The target was a cystatin domain-containing protein from a spider (Araneae), and the binder was a nanobody.

Target sequence: MPGATGEVKEPDENIHQITKQVKNEVQSKTGLLFDEFEPVKYRSQLVNGTNYFIKVKLAPTQHLHLKVHKSVHSRVQENFGGDVILSAFQLNKKLDDELEYFQ

Starting nanobody: QWQLVESGGGLVQAGGSLRLSCTASGFTISDEFPAWYRQTAGNEREWVAFITSAGDPNYAKSVKGRFTISRDNAKNTVYLQMNSLKPEDTAVYYCATLGQVMKDSSSIHWGQGTPVTVSS

A model of the two together, with the target as the first chain:
């Protein structure tokens, strides 16, 4: 639900780890290679787990937005990062583009 | 309606140059994420270069320093200048745009391809 639980925030350690985990998949799905892939903002959406929408800097004037789902199931003694799924992403974003929810 | 049309391929001797063109119709190329890919016989397509909406070029390691991607927004066209060509550059070259929302490689919109043959 937009706005209720999803205000835009600065990246924390969890968001840096999520972004790092999905970089290779973005490169594989597009066939592109990125020198810089730095999260700069994010927001979340409570579902069964959490959807994270992350603005990632590729260059001073070029960004992308990630949609990443993190499930609740494996937080008990398992590798917590193993439940991260890249759902979709948007290319050709700018710094000041809104971090909107998208499918 | 949406089309990408490549041109400029052909036969060239090793060490030579070619300039490929890709003209978009039905949409504005600068609003998209244009890229060049190539495909050799029996292999998957591989990325060659892309250019960002801000005009920043990026290249695969195998072509960096030899190929230059550029864009002419007034002509709705992206170019690939290929210099110092090698027989290993022989492939069908595809212009592509990556979709506004990407889920997998099926979100890439492809041109028909232009064959390039580099003879020794």
């Amino acid at each position: 639900m937009p706005g209720a639980t999803g205000e835009v925030k600065e990246p924390d350690e969890n968001i840096h780890q999520i972004t790092k985990q999905v970089k290779n998949e973005v490169q594989s799905k597009t066939g592109l290679l990125f020198d810089e892939f730095e999260p700069v903002k994010y927001r979340s959406q409570l579902v069964n787990g959490t959807n994270y929408f992350i603005k990632v800097k590729l260059a001073p004037t070029q960004h992308l937005h990630l949609k990443v789902h993190k499930s609740v199931h494996s937080r008990v003694q398992e590798n917590f990062g193993g439940d991260v799924i890249l759902s979709a992403f948007q290319l050709n974003k700018k710094l000041d583009d809104e971090l909107e929810y998208f499918q | 309606q949406w089309q990408l049309v490549e041109s400029g391929g052909g036969l060239v001797q090793a060490g030579g140059s070619l300039r490929l063109s890709c003209t978009a119709s039905g949409f504005t190329i600068s609003d998209e994420f244009p890229a060049w890919y190539r495909q050799t016989a029996g292999n998957e397509r591989e990325w060659v270069a892309f250019i960002t909406s801000a005009g920043d070029p990026n290249y695969a390691k195998s072509v960096k320093g030899r190929f230059t991607i550029s864009r002419d927004n007034a002509k709705n066209t992206v170019y690939l200048q290929m210099n110092s060509l090698k027989p290993e550059d022989t492939a069908v070259y595809y212009c592509a745009t990556l979709g506004q929302v990407m889920k997998d490689s099926s979100s890439i919109h492809w041109g028909q391809g232009t064959p390039v043959t580099v003879s020794s």

The site on the target comprised Lys29 and Thr30 on a helix, the following loop from Gly31 to Phe34, a patch formed by Leu58, Thr61 and Gln62, the strand from Leu86 to Gln90, and loop residues Leu91, Asn92 and Gln103. Numbering ran sequentially along each chain, with no antibody scheme, and residues below are the nanobody's unless marked as the target's. All structures and changes in binding were computed, and none was measured at the bench. Each mutant was made from and compared with the best design so far, the parent sequence.

The first mutant, with threonine in place of Pro57 in CDR2 and proline in place of Asp104 in CDR3, was predicted to boost binding greatly. Pro57 had made no lasting contact, whereas Thr57 grazed target Gln62. Asp104 had only brushed target Lys29, but the backbones of Pro104 and Ser106 now hydrogen-bonded to it. Proline may have stiffened the loop in a suitable shape, although its effect was not isolated. Val101 lost contact with target Phe102, and Lys103 with target Lys29 and Ala88. Both replacements were carried forward.

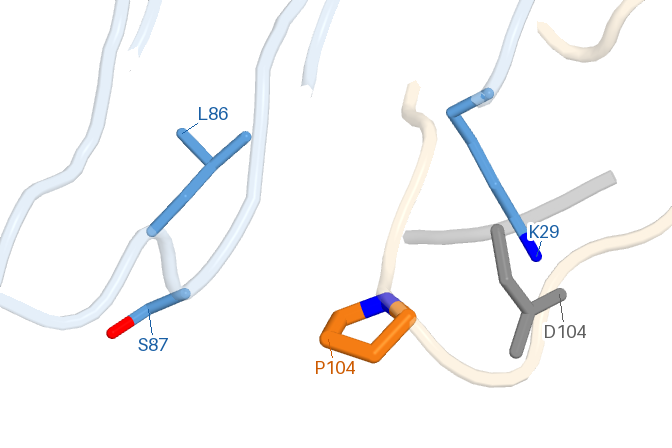
Proline in place of Asp104 near target Lys29, Leu86 and Ser87, with the old side chain gray, the new one orange and target residues blue. In every panel, a dashed line is a polar contact in that particular model; the text goes by what most predictions agree on, which may be fewer bonds.

Serine in place of Ala54 in CDR2, with tyrosine in place of Met102 and glutamate in place of Ser107 in CDR3, was predicted to weaken binding. Tyr102 kept methionine's backbone hydrogen bond and packing with target Phe89 and also reached target Lys29, which lost its bond to Ser106. The ring may have disturbed that lysine. Position 54 stayed peripheral, and 107 stayed out of steady contact.

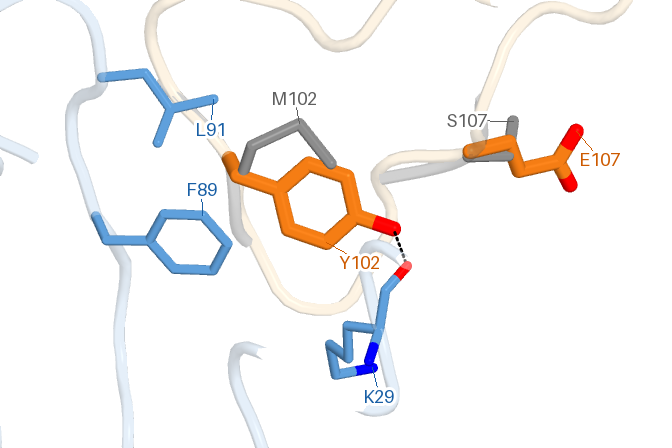
Tyrosine in place of Met102 and glutamate in place of Ser107, with target Lys29, Phe89 and Leu91.

Isoleucine in place of Phe33 in CDR1, with valine in place of Leu98 and arginine in place of Lys103 in CDR3, was predicted to impair binding severely. Both smaller hydrophobic residues still met target Leu91, but position 33 lost target Asn92 and position 98 lost target Thr30. Arginine preserved lysine's hydrogen bond to the backbone of target Gln103, so reduced packing seemed the likelier cause.

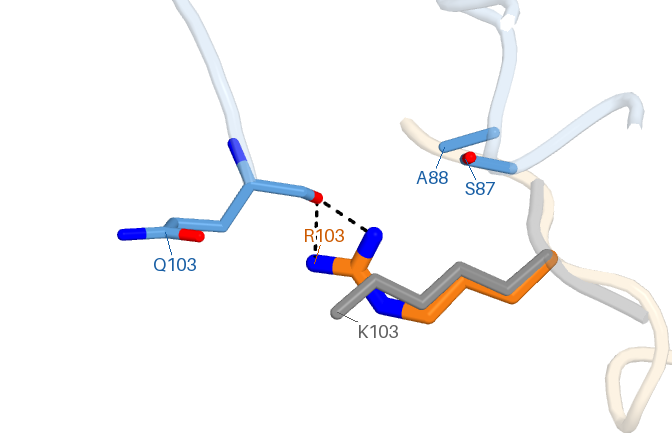
Arginine in place of Lys103, with target Ser87, Ala88 and Gln103.

A mutant carrying tryptophan in place of Phe33, threonine in place of Ser53 in CDR2 and leucine in place of Pro104 was predicted to diminish binding sharply. It could not be placed reliably on the target. Tryptophan may have been too large for the space beside target Leu91 and Asn92, or losing proline may have loosened the loop at target Lys29.

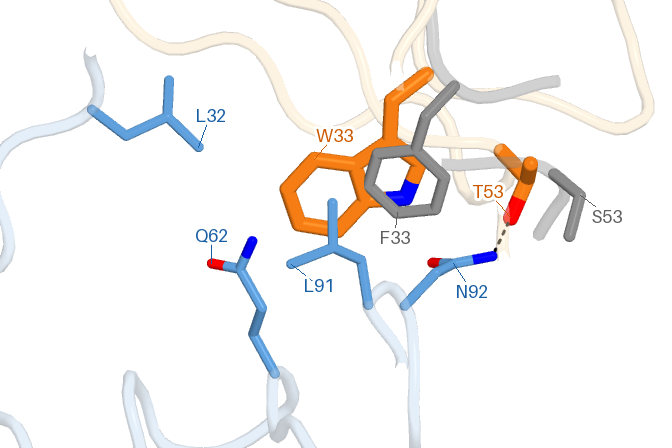
Tryptophan in place of Phe33 and threonine in place of Ser53, with target Leu32, Gln62, Leu91 and Asn92.

Glutamine in place of Thr57, paired with asparagine in place of Ile108 in CDR3, was predicted to weaken binding greatly, and the binding orientation was uncertain. In the parent sequence, Thr57 had only skimmed target Gln62, while Ile108 rested against target Thr30. A polar amide was plausibly a poor substitute in that nonpolar contact.

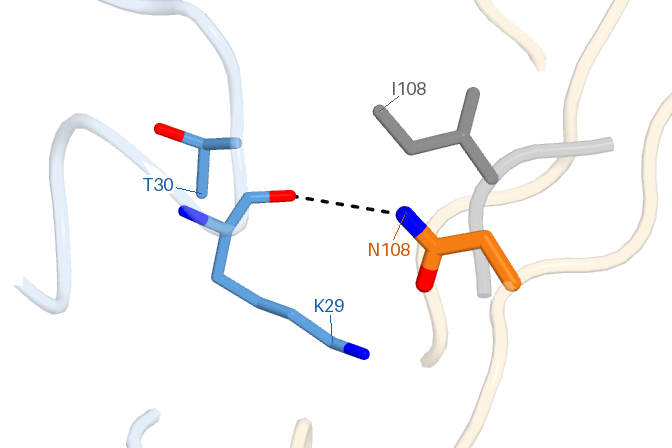
Asparagine in place of Ile108, with target Lys29 and Thr30.

Tyrosine in place of Phe50 and threonine in place of Asn58, both in CDR2, together with serine in place of Lys103, were predicted to strengthen binding. Tyr50 retained the ring's contacts with target Leu32 and Gln62 and added a hydrogen bond to the glutamine, a plausible benefit on this partly polar surface. Thr58 bonded to target Gln62 as asparagine had, and Ser53 settled against target Asn92. Ser103 gave up the bond to target Gln103 and made only glancing contacts. This mutant became the parent sequence.

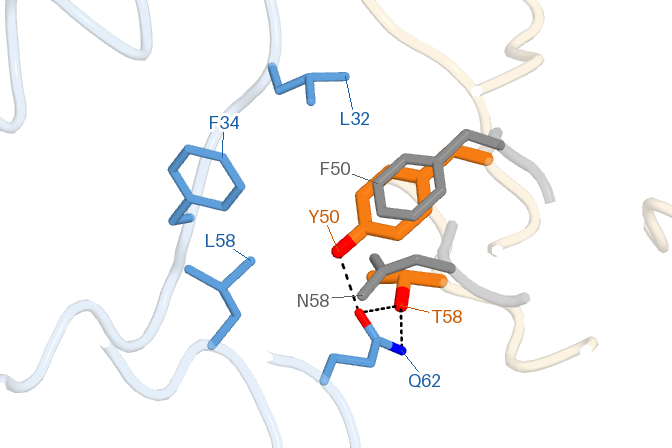
Tyrosine in place of Phe50 and threonine in place of Asn58, with target Leu32, Phe34, Leu58 and Gln62.

With serine in place of Tyr50 and tyrosine in place of Asp56, the next CDR2 mutant was predicted to impair binding heavily. No dependable complex emerged. Serine removed the ring that had covered target Leu32 and Gln62, while tyrosine replaced a short side chain at a position hydrogen-bonded to target Thr61. Either change could have been responsible.

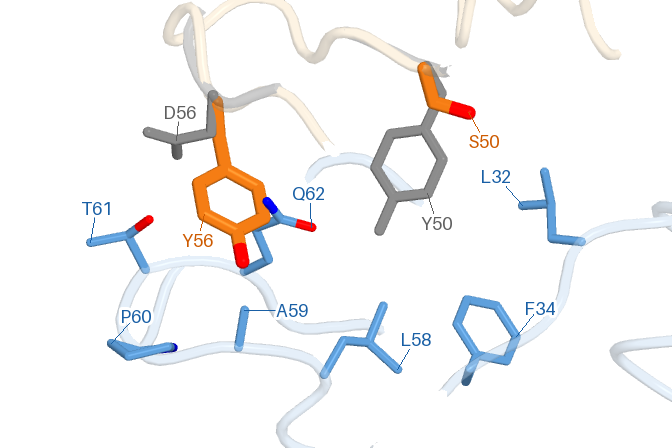
Serine in place of Tyr50 and tyrosine in place of Asp56, laid onto the parent's pose, with target Leu32, Thr61 and Gln62.

In CDR3, glycine in place of Gln100 and tyrosine in place of Ser103 were predicted to diminish binding greatly. Gly100 kept the backbone hydrogen bond with target Leu91 but had no side chain to lay against target Asn92, and it may have made the loop too flexible. Tyr103 gained packing with target Ala88 and Gln103, which did not rescue the pair.

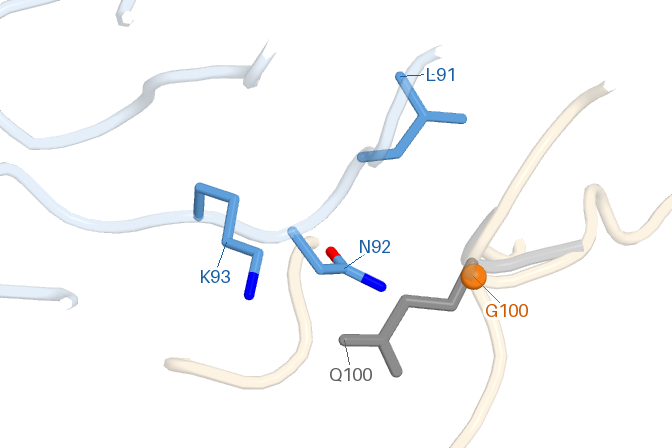
Glycine in place of Gln100, with target Leu91, Asn92 and Lys93.

Tyrosine in place of Thr58 and leucine in place of Ile108 were predicted to weaken binding sharply. Tyr58 leaned on target Gln62 without threonine's hydrogen bond, and Leu108 hardly reached target Thr30. Thr52 gained contact with target Asn92, but Glu32, Phe33 and Trp47 lost contacts with target Asn92, Leu32 and Leu33, respectively, suggesting a wider shift in the fit.

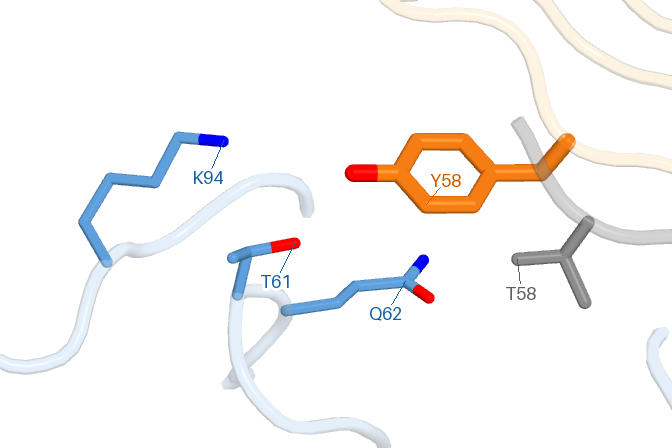
Tyrosine in place of Thr58, with target Thr61, Gln62 and Lys94.

The combination of threonine in place of Ser53, tryptophan in place of Gln100 and tryptophan in place of Ser103 was predicted to impair binding severely. Its placement was too uncertain to assign contacts. Ser53 and Gln100 had both lain against target Asn92, and Ser103 near the target strand, so the added bulk may have crowded these areas.

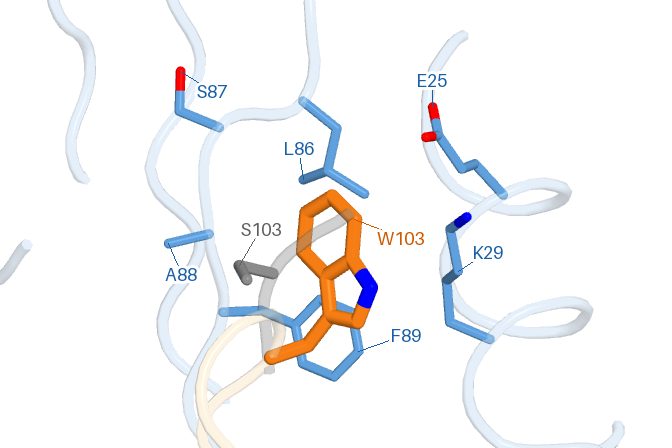
Tryptophan in place of Ser103, with target Lys29, Ser87, Ala88 and Phe89.

Arginine in place of Glu32 in CDR1, with phenylalanine in place of Tyr50, was predicted to diminish binding greatly. Arg32 lost the backbone hydrogen bond to target Asn92. Phe50, lacking the hydroxyl, only brushed target Gln62 and left target Leu32. Phe33 and Trp47 also lost packing with the target loop, and Thr52 switched from target Gln62 to Asn92. Phenylalanine had packed well at position 50 earlier, so the charge reversal may have contributed.

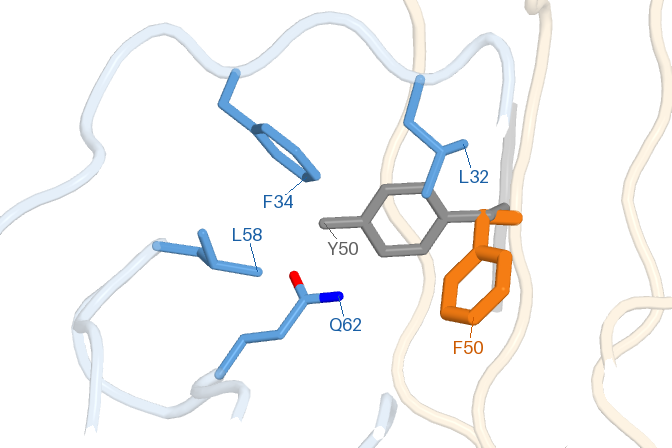
Phenylalanine in place of Tyr50, with target Leu32, Phe34, Leu58 and Gln62.

A mutant with tyrosine in place of Asp31 in CDR1, glycine in place of Leu98 and aspartate in place of Ser106 was predicted to weaken binding severely, and gave no trustworthy arrangement. Asp31 had been marginal, but Leu98 had bridged target Thr30 and Leu91, where glycine probably left a cavity. Aspartate might also have disturbed the backbone bond to target Lys29.

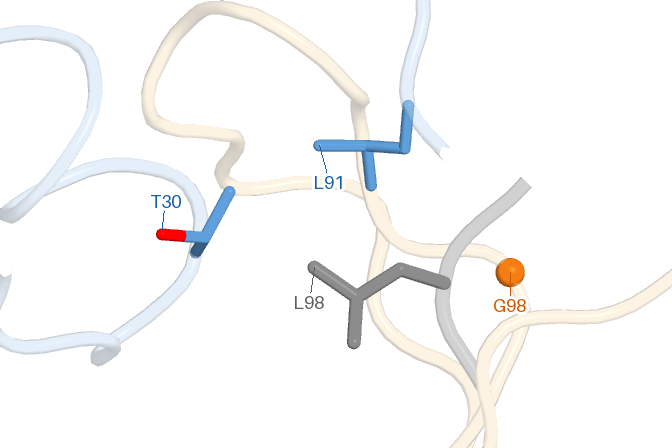
Glycine in place of Leu98, laid onto the parent's pose, with target Thr30 and Leu91.

Serine in place of Asp56 and tyrosine in place of Leu98 were predicted to impair binding greatly, with the complex again poorly defined. Tyrosine may have overfilled the space between target Thr30 and Leu91, and serine may not have reproduced aspartate's contacts with target Thr61 and Gln62.

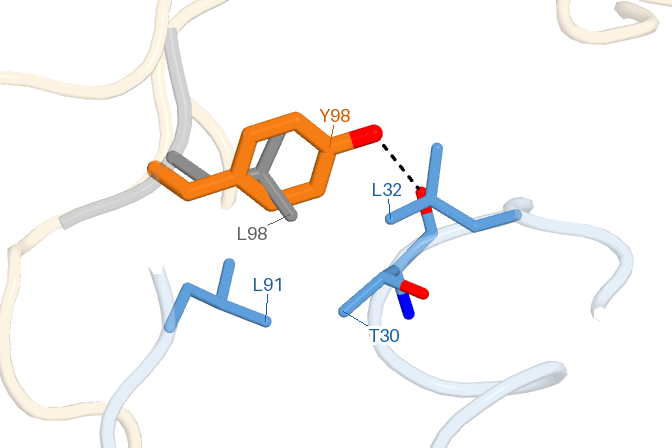
Tyrosine in place of Leu98, with target Thr30, Leu32 and Leu91.

Leucine in place of Gln100 and lysine in place of Ser103 were predicted to improve binding. Leu100 kept both the backbone bond with target Leu91 and the packing against target Asn92, suggesting that glutamine's amide was dispensable. The long lysine restored the hydrogen bond to the backbone of target Gln103. Ser53 exchanged packing for further hydrogen bonding with target Asn92, while Glu32 lost its bond to that residue and Phe33 left target Leu32. Both replacements entered the parent sequence, their separate contributions unknown.

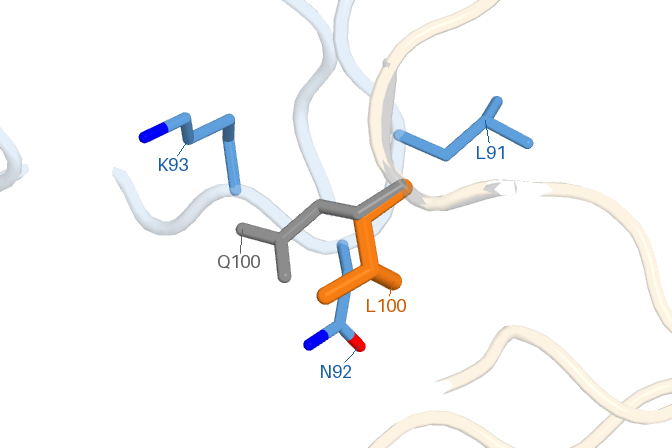
Leucine in place of Gln100, with target Leu91, Asn92 and Lys93.

Glycine in place of Thr52 in CDR2, with alanine in place of Gly99 and leucine in place of Pro104 in CDR3, was predicted to diminish binding sharply. No reliable structure resulted. Glycine removed a side chain that had met target Gln62, and alanine added bulk near target Leu91. Both mutants containing Leu104 fared badly, consistent with a shaping role for proline, though each carried other replacements.

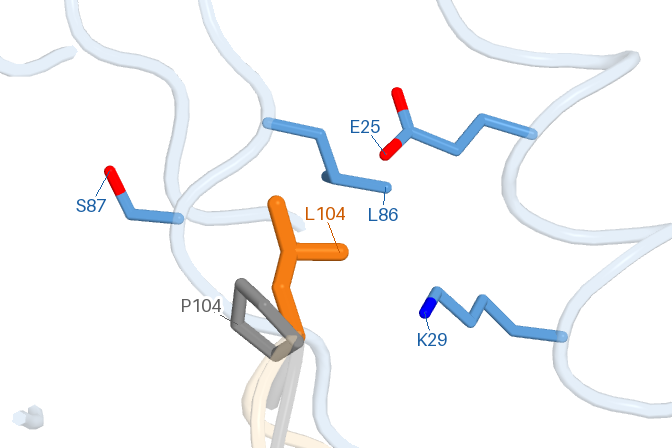
Leucine in place of Pro104, with target Glu25, Lys29, Leu86 and Ser87.

Asparagine in place of Ser53 and tyrosine in place of Ser106 were predicted to weaken binding greatly. Asn53 made only slight contact with target Asn92, where serine had been hydrogen-bonded. Tyr106 disengaged from target Lys29, and Pro104 lost its bond there too. The small serines had probably allowed the loops to approach closely.

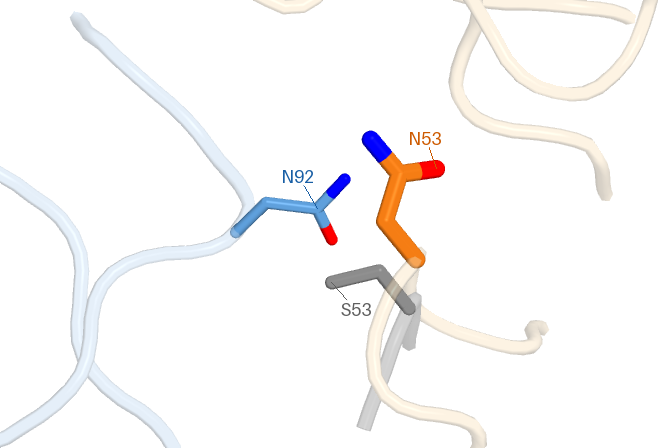
Asparagine in place of Ser53, with target Asn92.

A mutant with leucine in place of Thr57 and glutamine in place of Lys103 was predicted to impair binding severely. Leu57 still grazed target Gln62, and the new glutamine still bonded to the backbone of target Gln103, so the contacts did not explain the result. Loss of positive charge near the target's C terminus was one possibility.

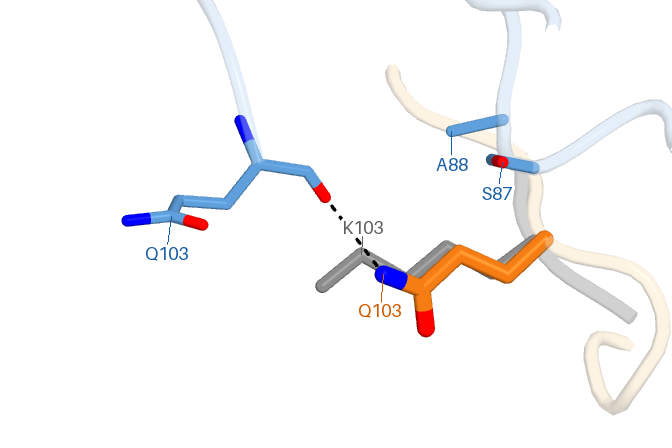
Glutamine in place of the nanobody's Lys103, with target Ser87, Ala88 and Gln103.

The best design overall differed from the start by Tyr50, Thr57, Thr58, Leu100 and Pro104. Together these replacements were predicted to strengthen binding greatly, and the interface was modelled with confidence.

Final nanobody: QWQLVESGGGLVQAGGSLRLSCTASGFTISDEFPAWYRQTAGNEREWVAYITSAGDTTYAKSVKGRFTISRDNAKNTVYLQMNSLKPEDTAVYYCATLGLVMKPSSSIHWGQGTPVTVSS

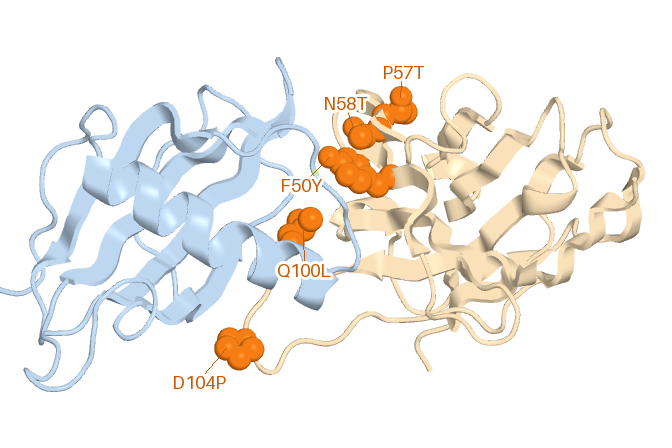
The final complex, with the target pale blue, the nanobody pale orange and side chains that differ from the start as orange spheres.

The predictions favored a CDR3 that presented its backbone for hydrogen bonding: Leu100 to target Leu91, Met102 to target Phe89, and a rigid Pro104 and small Ser106 to target Lys29. They also favored medium-sized aliphatic residues, Leu98 and Ile108, against target Thr30, and a lysine at 103 reaching the target's C terminus, although serine there appeared in an improved mutant too. Aromatic Phe33 covered target Leu91 and Asn92, while framework Tyr37 and Trp47 met the target stretch from Thr30 to Leu33. In CDR2, the preference was for a hydroxyl-bearing ring at 50 against target Leu32 and Gln62, short polar residues at 52, 56, 57 and 58 around target Thr61 and Gln62, and serine at 53 beside target Asn92.

Because replacements always came in groups, the lessons for single positions remained inferences. With that caveat, the predictions argued against shrinking or enlarging Phe33 and Leu98, removing the ring at 50 or the proline at 104, putting glycine at 52 or 100, and adding bulk at 53, 56, 58 or 106 or aromatic rings at 102 or 103.